Interviewer: The target is the 16S rRNA (guanine(966)-N(2))-methyltransferase RsmD from Comamonadaceae.

Target sequence: MGRTTLPLHSLLAQHTPQAQPNARAKHNRAPQTAASHSLQPAGAVRIIGGQWKRRKLPIAAISSTACLRPTPDRVRETLFNWLGQNLTGWHCMDVCAGTGALGFEAASRGAASVLLFEKHPTLAAQLHANKTLLQASAIHIQTGDGLAAMQQLAQRQPHSINAIFLDPPFNANWYNQALQAAELLLHPQGFCYLEAPHEWAQDELAAAGWQRLRHLKAGAVHAHLLQPLPEPAP

Starting nanobody sequence: QVQLVESGGGLVRTGGSLRLSCAASGSINSNYIFKWYRQAPGLQREWIATITGEDIKSYASSVEGRFTGSRENEETVYLYLNNLEPEDTAVYYCEVFRFESLESYWGQGTQVTVSS

Folding the sequences together gives this model.
């Protein structure tokens, strides 16, 4: 086992994310400067394009056992080059928002609304603070389980969303459930962004109802842009 | 509170055309998502079209190329039904969905009947 980290143990099949086994090394702890006594921002995420280009959004520091890393700038830049510079009129969902890097970027590029889900109360509080900081009226934050919300919404509101961002904690069963719900929820010309620890090949995605439009490997992360396959005509 | 009224249904021959309308009243704006569904007798309700904003329109494969949606203004959408076939016979429903609050509203439907 080379490096040991979080939260992840059983190795994923090659089509699905790995929920990790953990070693005991912890490196993204509370700030190391003397005199820090409360949660400090662990850093910032930079908005790359749109109306808030170059704005930096604080990200919350959370415990050293649960490291939060935003999608790297280059991966986010690539994703939004794939989607386009202007998302005017789009309704988007950031299912595991984390720092909100993807959701805030979409709103910066003109999305009409972006619904962000985040389970962790400290992260959710930071999302609200960042919404206030930017006066981001298009951002809507719900504390809770984004997968469960997406599944419930897909049953009642099919084909209503332009883009869904899937950057979840690693669990093989999570990806399959999320892709199934996302396929129902998206417009046929809508897009799903999937971030995973393994490449999802086109034949695997096709079996799940998806066309892979783009793929990028960046370090240990695979970024995919997906679109629903057309349903066959009767 | 939003109320929806569909209209424009009727009896038409195979190959004919109709225009359905969905008029919303109450507190509504351009960010509301309009959707069209239909339900043939004895079948489950089927999604057929979504209209988001002025330029974003999506259709079920069963109607793509024959049906066209448009948005007149914040409160009114149309569905143009062309090259109608007997299999298109159904009650057609409009839904308005407000994404930021996850609320939806439904009309009572308008009957479309396509005869041979």
């Amino acid at each position: 086992m080379g490096r040991t980290t979080l939260p992840l143990h059983s190795l994923l099949a090659q089509h699905t994310p790995q929920a990790q086994p953990n070693a005991r090394a912890k490196h993204n702890r509370a700030p190391q400067t003397a005199a820090s006594h409360s949660l400090q921002p662990a850093g910032a995420v930079r908005i790359i394009g749109g109306q808030w280009k170059r704005r930096k959004l604080p990200i919350a520091a959370i415990s050293s056992t649960a490291c939060l890393r935003p999608t790297p700038d280059r991966v986010r830049e690539t994703l939004f080059n794939w989607l386009g510079q202007n998302l005017t009129g789009w309704h988007c969902m950031d299912v595991c928002a984390g720092t909100g890097a993807l959701g805030f970027e979409a709103a910066s590029r003109g999305a009409a609304s972006v619904l962000l889900f985040e389970k962790h109360p400290t992260l959710a509080a930071q999302l609200h603070a960042n919404k206030t900081l930017l006066q981001a009226s298009a951002i809507h934050i719900q504390t809770g389980d984004g997968l469960a919300a997406m599944q419930q919404l897909a049953q009642r509101q099919p084909h209503s969303i332009n883009a869904i961002f899937l950057d979840p904690p690693f669990n093989a069963n999570w990806y399959n459930q999320a892709l199934q719900a996302a396929e129902l929820l998206l417009h046929p010309q809508g897009f799903c962004y999937l971030e995973a620890p393994h490449e999802w090949a086109q034949d695997e995605l096709a079996a799940a109802g998806w066309q892979r439009l783009r793929h990028l490997k960046a370090g240990a992360v695979h970024a995919h842009l997906l679109q629903p396959l057309p349903e066959p005509a009767p | 509170q939003v109320q929806l009224v569909e209209s424009g249904g009727g009896l038409v021959r195979t190959g004919g055309s109709l225009r359905l309308s969905c008029a919303a009243s109450g507190s509504i704006n351009s960010n509301y998502i309009f959707k069209w569904y239909r339900q043939a007798p004895g079948l489950q309700r089927e999604w057929i079209a979504t209209i988001t904003g002025e330029d974003i329109k999506s259709y079920a494969s069963s109607v793509e190329g024959r049906f066209t949606g448009s948005r007149e203004n914040e409160e009114t959408v149309y569905l143009y039904l062309n090259n109608l076939e007997p299999e298109d016979t159904a009650v057609y429903y409009c839904e308005v969905f407000r994404f930021e609050s996850l609320e939806s509203y439904w009309g009572q439907g308008t009957q479309v009947t396509v005869s041979s």

Designer: Nothing here is measured; the structures and all effects on binding are a model's predictions.

Interviewer: The first step is R to K at position 98 in CDR3, numbering sequentially along the chain. How does it fare?

Designer: It ranks higher than the start and becomes the reference, the best design so far. Neither side chain keeps a steady contact with the target, and both are positively charged. Elsewhere, binder T52 gains a hydrogen bond to target H187, so the benefit may be indirect.

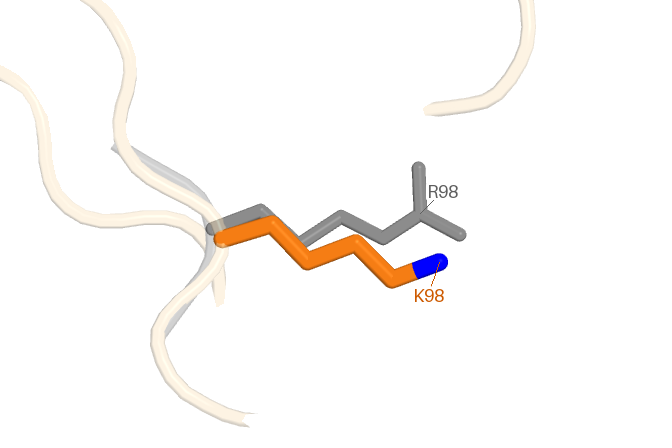
R to K at position 98, with the old side chain gray and the new one orange; target residues, blue in the close-ups, are too distant to appear here. The close-ups each come from a single predicted structure, whose polar contacts are dashed; some don't hold up in repeat predictions, and the text doesn't count them.

Interviewer: What about Y to D at position 32 together with S to G at position 104?

Designer: The calculation favors the pair, and both join the reference. Position 32, in CDR1, has no lasting target contact either way. In CDR3, S104 grazes target R156 and Q157, while glycine grazes only Q157. Binder N31 also comes to rest against target A112. Neither mutation is tried alone, so the credit cannot be divided.

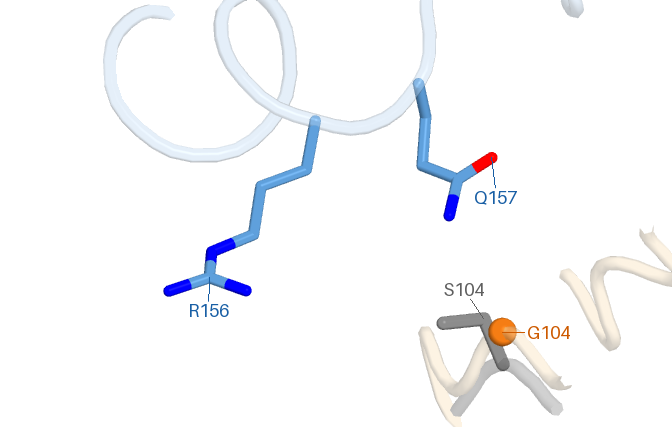
S to G at position 104, beside target R156 and Q157.

Interviewer: And F to I at position 97?

Designer: That is expected to be a much weaker binder. In the reference, this CDR3 ring lies against target L153, on a helix, and Q157 and S160 in the following loop. With isoleucine, the model finds no reliable placement for the nanobody. A shorter, branched side chain probably cannot cover the same surface, hydrophobic though it is.

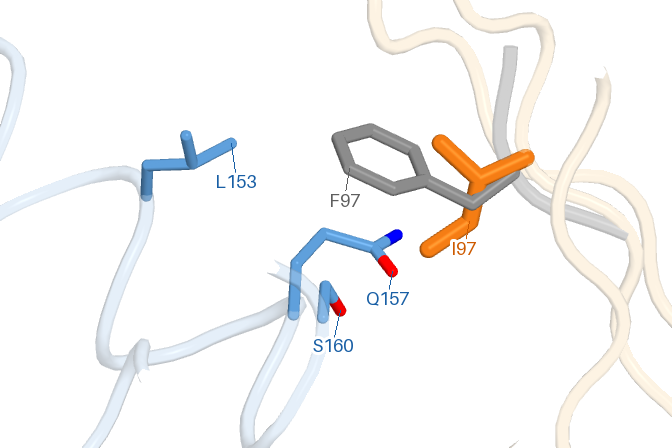
F to I at position 97, overlaid on the reference pose, with target L153, Q157 and S160.

Interviewer: What happens with E to M at position 95?

Designer: It ranks far lower. E95, in CDR3, hydrogen-bonds to target Q157, and the methionine variant has no dependable binding mode. Methionine has similar reach but lacks the carboxylate that accepts a hydrogen bond from the glutamine amide, which may be the reason.

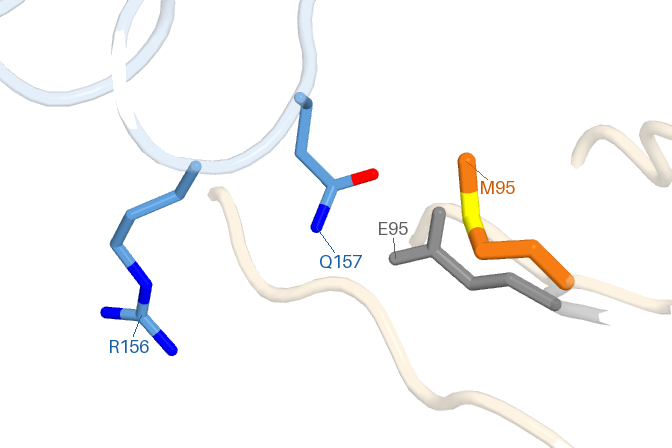
E to M at position 95, near target R156 and Q157.

Interviewer: This step combines K to Y at position 35 with F to L at position 97. What is the result?

Designer: The pair is strongly disfavored by the calculation. Binder K35, in CDR1, hydrogen-bonds to target Q157, S160 and the backbone of P158, while F97 covers the neighboring surface. With both replaced, the complex becomes uncertain. Losing either the lysine's amino group or the phenyl ring could be responsible.

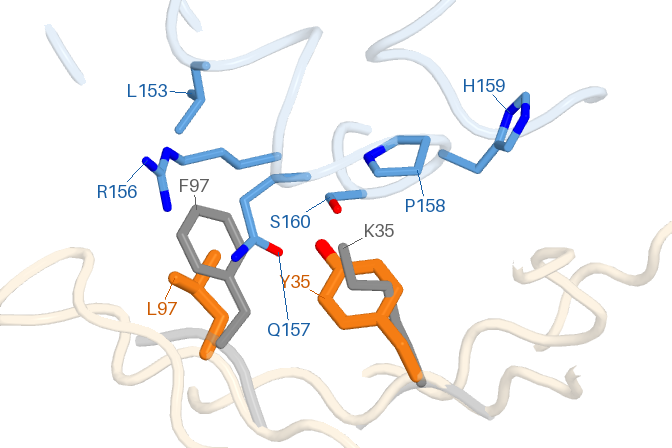
K to Y at position 35 and F to L at position 97, overlaid on the reference pose, with target L153 and R156 through S160.

Interviewer: How about K to G at position 35, alone?

Designer: It too is expected to be a far weaker binder. Glycine loses the lysine's hydrogen bonds, and the nanobody shifts. Binder Y37 now bonds to the backbone of target R156, and binder W47 trades target P188 for P158. Binder T50 leaves target H159 and H187 for S160. The new contacts do not compensate, suggesting that the lysine holds the nanobody in register on this loop.

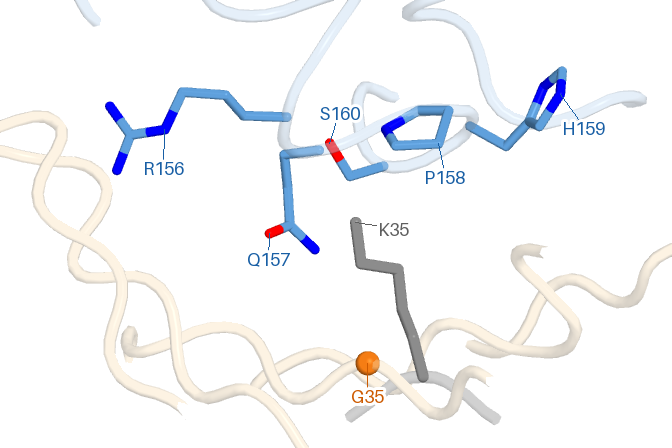
K to G at position 35, with the target segment from R156 to S160.

Interviewer: What does L to D at position 102 do?

Designer: The design ranks much lower. L102, in CDR3, nestles against target L115 and L153, and with aspartate the model cannot settle on a complex. Burying a charge against leucines means stripping away its water without offering a polar partner, a likely source of the penalty.

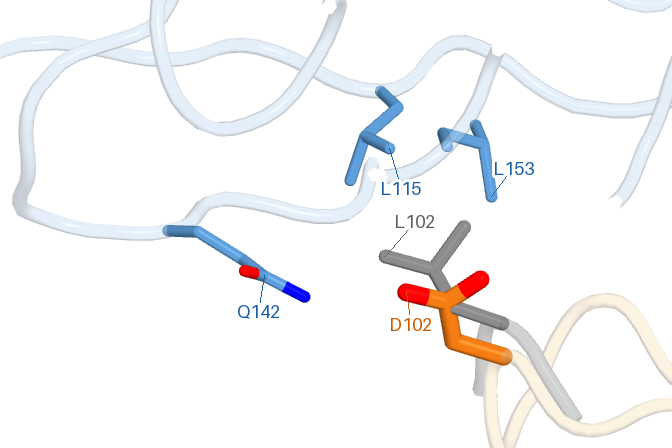
L to D at position 102, overlaid on the reference pose, with target L115, Q142 and L153.

Interviewer: And E to R at position 100?

Designer: The calculation disfavors it heavily. Both side chains at this CDR3 position lie against target H140, so the contacts do not explain the drop. The reversed charge or extra bulk may matter.

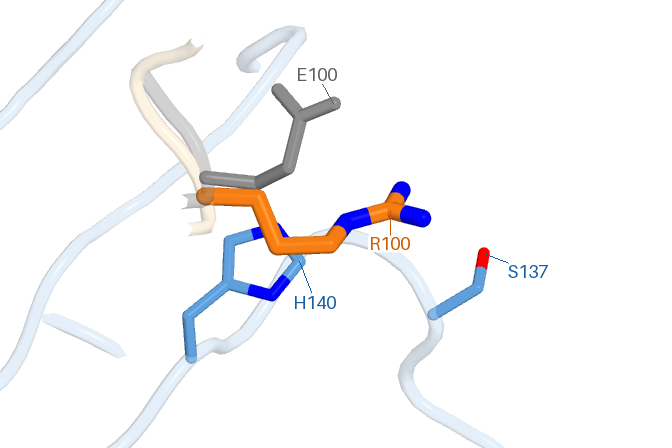
E to R at position 100, near target S137 and H140.

Interviewer: Where does T to K at position 52, with F to L at position 97, land?

Designer: It ranks far below the reference. T52, in CDR2, by now only brushes target G89, H91 and H187, while binder F97 rests on target L153, Q157 and S160. The variant cannot be placed with confidence. Leucine at 97 is common to this pair and the earlier one, which makes it a suspect, but it is never tested alone.

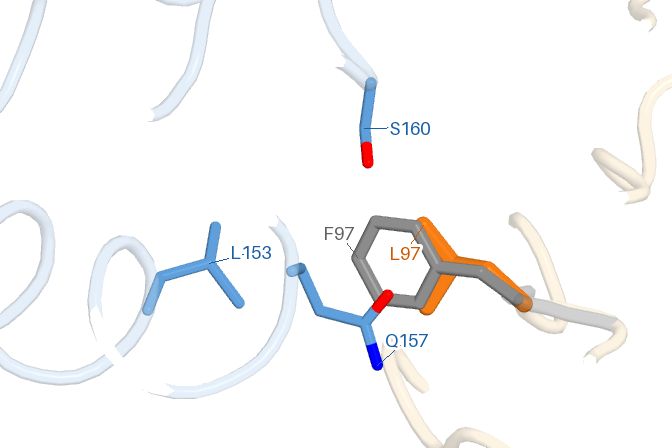
F to L at position 97, overlaid on the reference pose, with target L153, Q157 and S160.

Interviewer: What about F to W at position 99?

Designer: Tryptophan is expected to give a much weaker binder. F99, in CDR3, sits against target H91, C92, M93, S113 and L115, all on strands, and I161 in a loop. The variant has no trustworthy fit. I infer that this hollow suits a phenyl ring and lacks room for the larger indole.

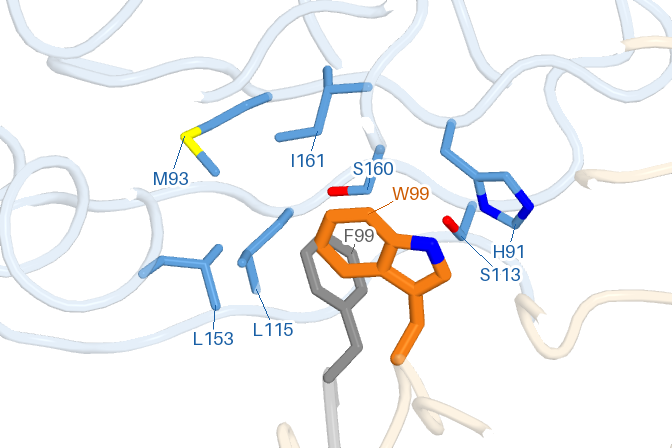
F to W at position 99, among target residues including H91, M93, L115 and I161.

Interviewer: How does T to F at position 52 fare?

Designer: It ranks far lower. Threonine's light touch on target G89, H91 and H187 gives way to an unresolved complex. The ring may crowd this spot, so a sparse contact need not mean spare room.

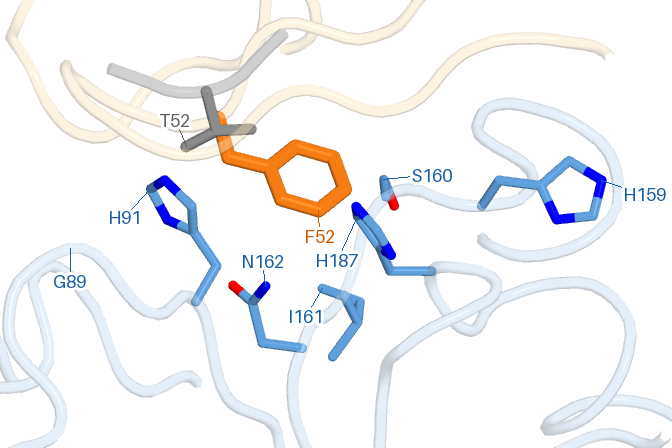
T to F at position 52, with target residues including G89, H91, N162 and H187.

Interviewer: And T to D at that same position, 52?

Designer: That is also strongly disfavored, and again no convincing arrangement emerges. Aspartate is close to threonine in size, so bulk cannot be the whole explanation. Taken together, the variants suggest that the space by target H91 and H187 suits something both small and uncharged.

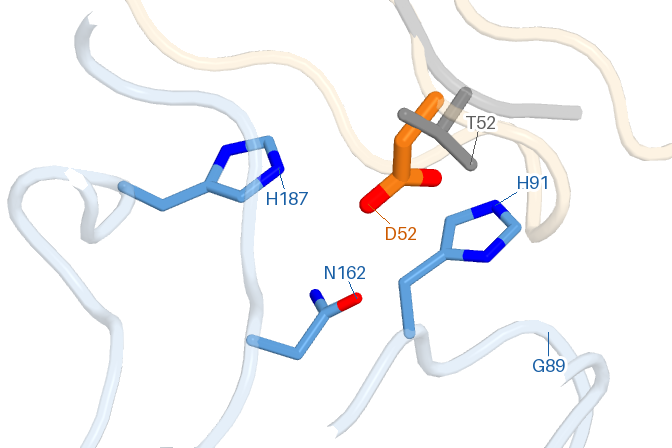
T to D at position 52, overlaid on the reference pose, with target G89, H91, N162 and H187.

Interviewer: What comes of F to Y at position 97?

Designer: It is expected to be a far weaker binder. Tyrosine keeps the ring that meets target L153, Q157 and S160, yet the model loses confidence in the complex. The added hydroxyl may clash or be buried without a partner. Along with the isoleucine result, this points to a need for phenylalanine's particular shape.

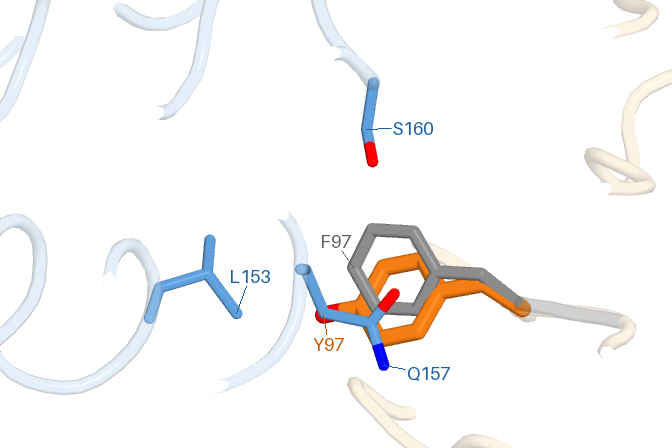
F to Y at position 97, overlaid on the reference pose, with target L153, Q157 and S160.

Interviewer: Take T to E at position 50 with L to E at position 102. How do they do?

Designer: Together they rank much lower. T50, in CDR2, hydrogen-bonds to the backbone of target H159 and leans on H187, while binder L102 meets target L115 and L153. With the glutamates, no clear binding mode remains. This fits the earlier result for an acid at 102, but the share due to position 50 is unknown.

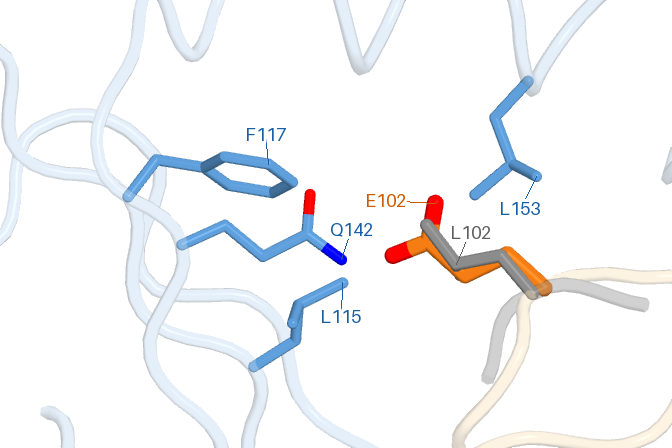
L to E at position 102, overlaid on the reference pose, with target L115, F117, Q142 and L153.

Interviewer: What about G to S at position 53?

Designer: It is favored by the calculation and becomes the reference. Neither residue at this CDR2 position holds a target contact, and binder F99 loses its contact with target M93, so the contacts do not account for the gain. Serine might restrain the loop in a useful shape.

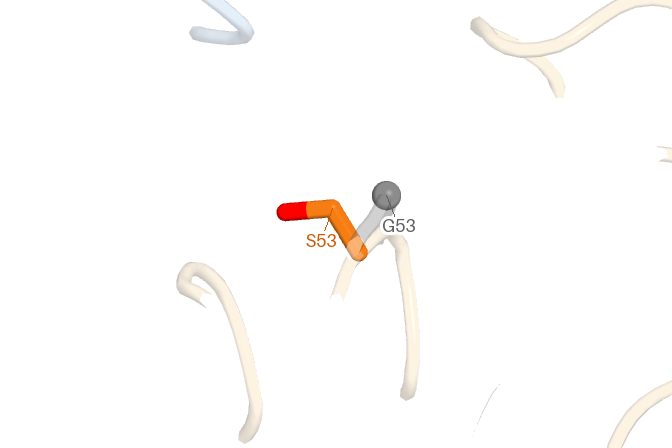
G to S at position 53, with no target residue near enough to draw.

Interviewer: And I to L at position 33?

Designer: It ranks lower, so isoleucine stays. Both side chains at this CDR1 position touch target H91 and S160. Elsewhere, binder L102 gains contact with target Q142, while binder F97 loses target S160. Moving the side chain's branch point may subtly disturb the nearby packing.

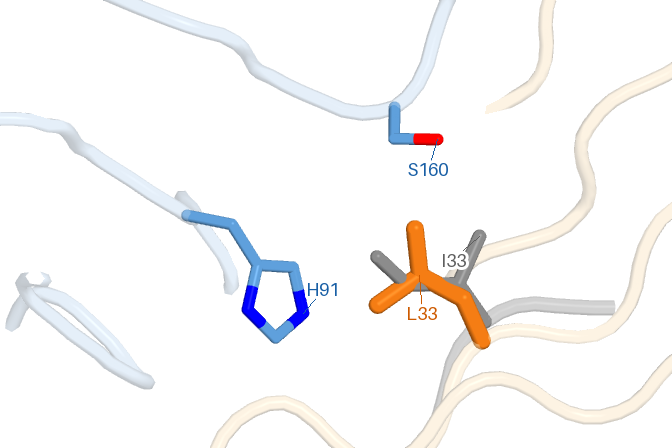
I to L at position 33, beside target H91 and S160.

Interviewer: What does K to P at position 57 bring?

Designer: The design is expected to be a much weaker binder. K57, in CDR2, only skims target Q189, and proline has no steady contact. The nanobody shifts, with binder I56 losing target G89 and binder S58 losing target P188. Proline restricts the backbone and removes its amide hydrogen, which probably displaces those neighbors.

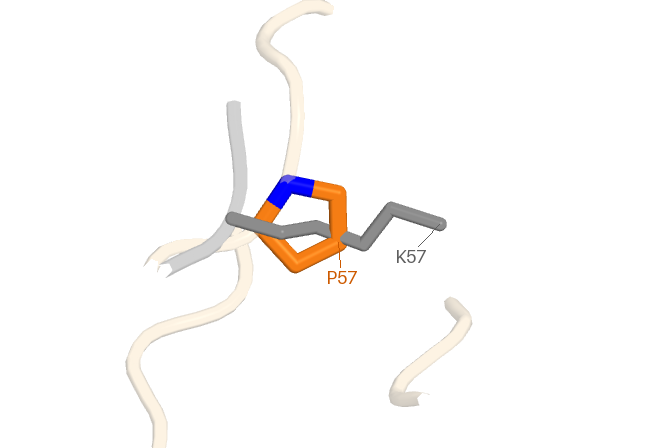
K to P at position 57, with no target residue within drawing distance.

Interviewer: Which design is best overall?

Designer: The one carrying Y to D at position 32, G to S at position 53, R to K at position 98 and S to G at position 104. It ranks far higher than the start, and its interface is confidently predicted.

Its sequence is: QVQLVESGGGLVRTGGSLRLSCAASGSINSNDIFKWYRQAPGLQREWIATITSEDIKSYASSVEGRFTGSRENEETVYLYLNNLEPEDTAVYYCEVFKFESLEGYWGQGTQVTVSS

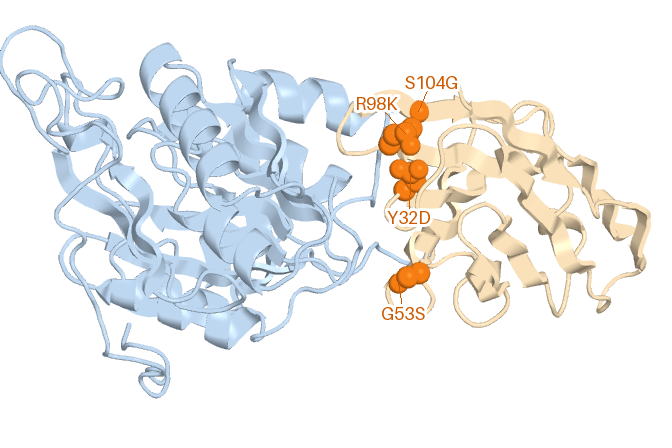
The whole final complex, with the target pale blue, the binder pale orange and side chains that differ from the start as orange spheres.

Interviewer: So what does this target want from a binder?

Designer: The predictions favor nonpolar side chains of the right shape beside a polar anchor. Binder F99 fills the hollow around target H91, L115 and I161, F97 covers target L153, Q157 and S160, and L102 meets target L115 and L153. Binder I33 lies against target H91 and S160. The anchor is binder K35 donating hydrogen bonds to the target's Q157 to S160 loop, with binder E95 also bonding to Q157.

Binder W47, T50 and S58 engage the patch of target H159, H187 and P188, though none is tested alone. The calculation prefers small, neutral threonine at binder position 52 and glutamate over arginine at 100.

It disfavors replacing the phenylalanines, even with close relatives, removing the anchor's polar groups, putting an acid at 102 or introducing proline at 57. The predicted gains all come from mutations at positions with little or no target contact, leaving the central side chains in place.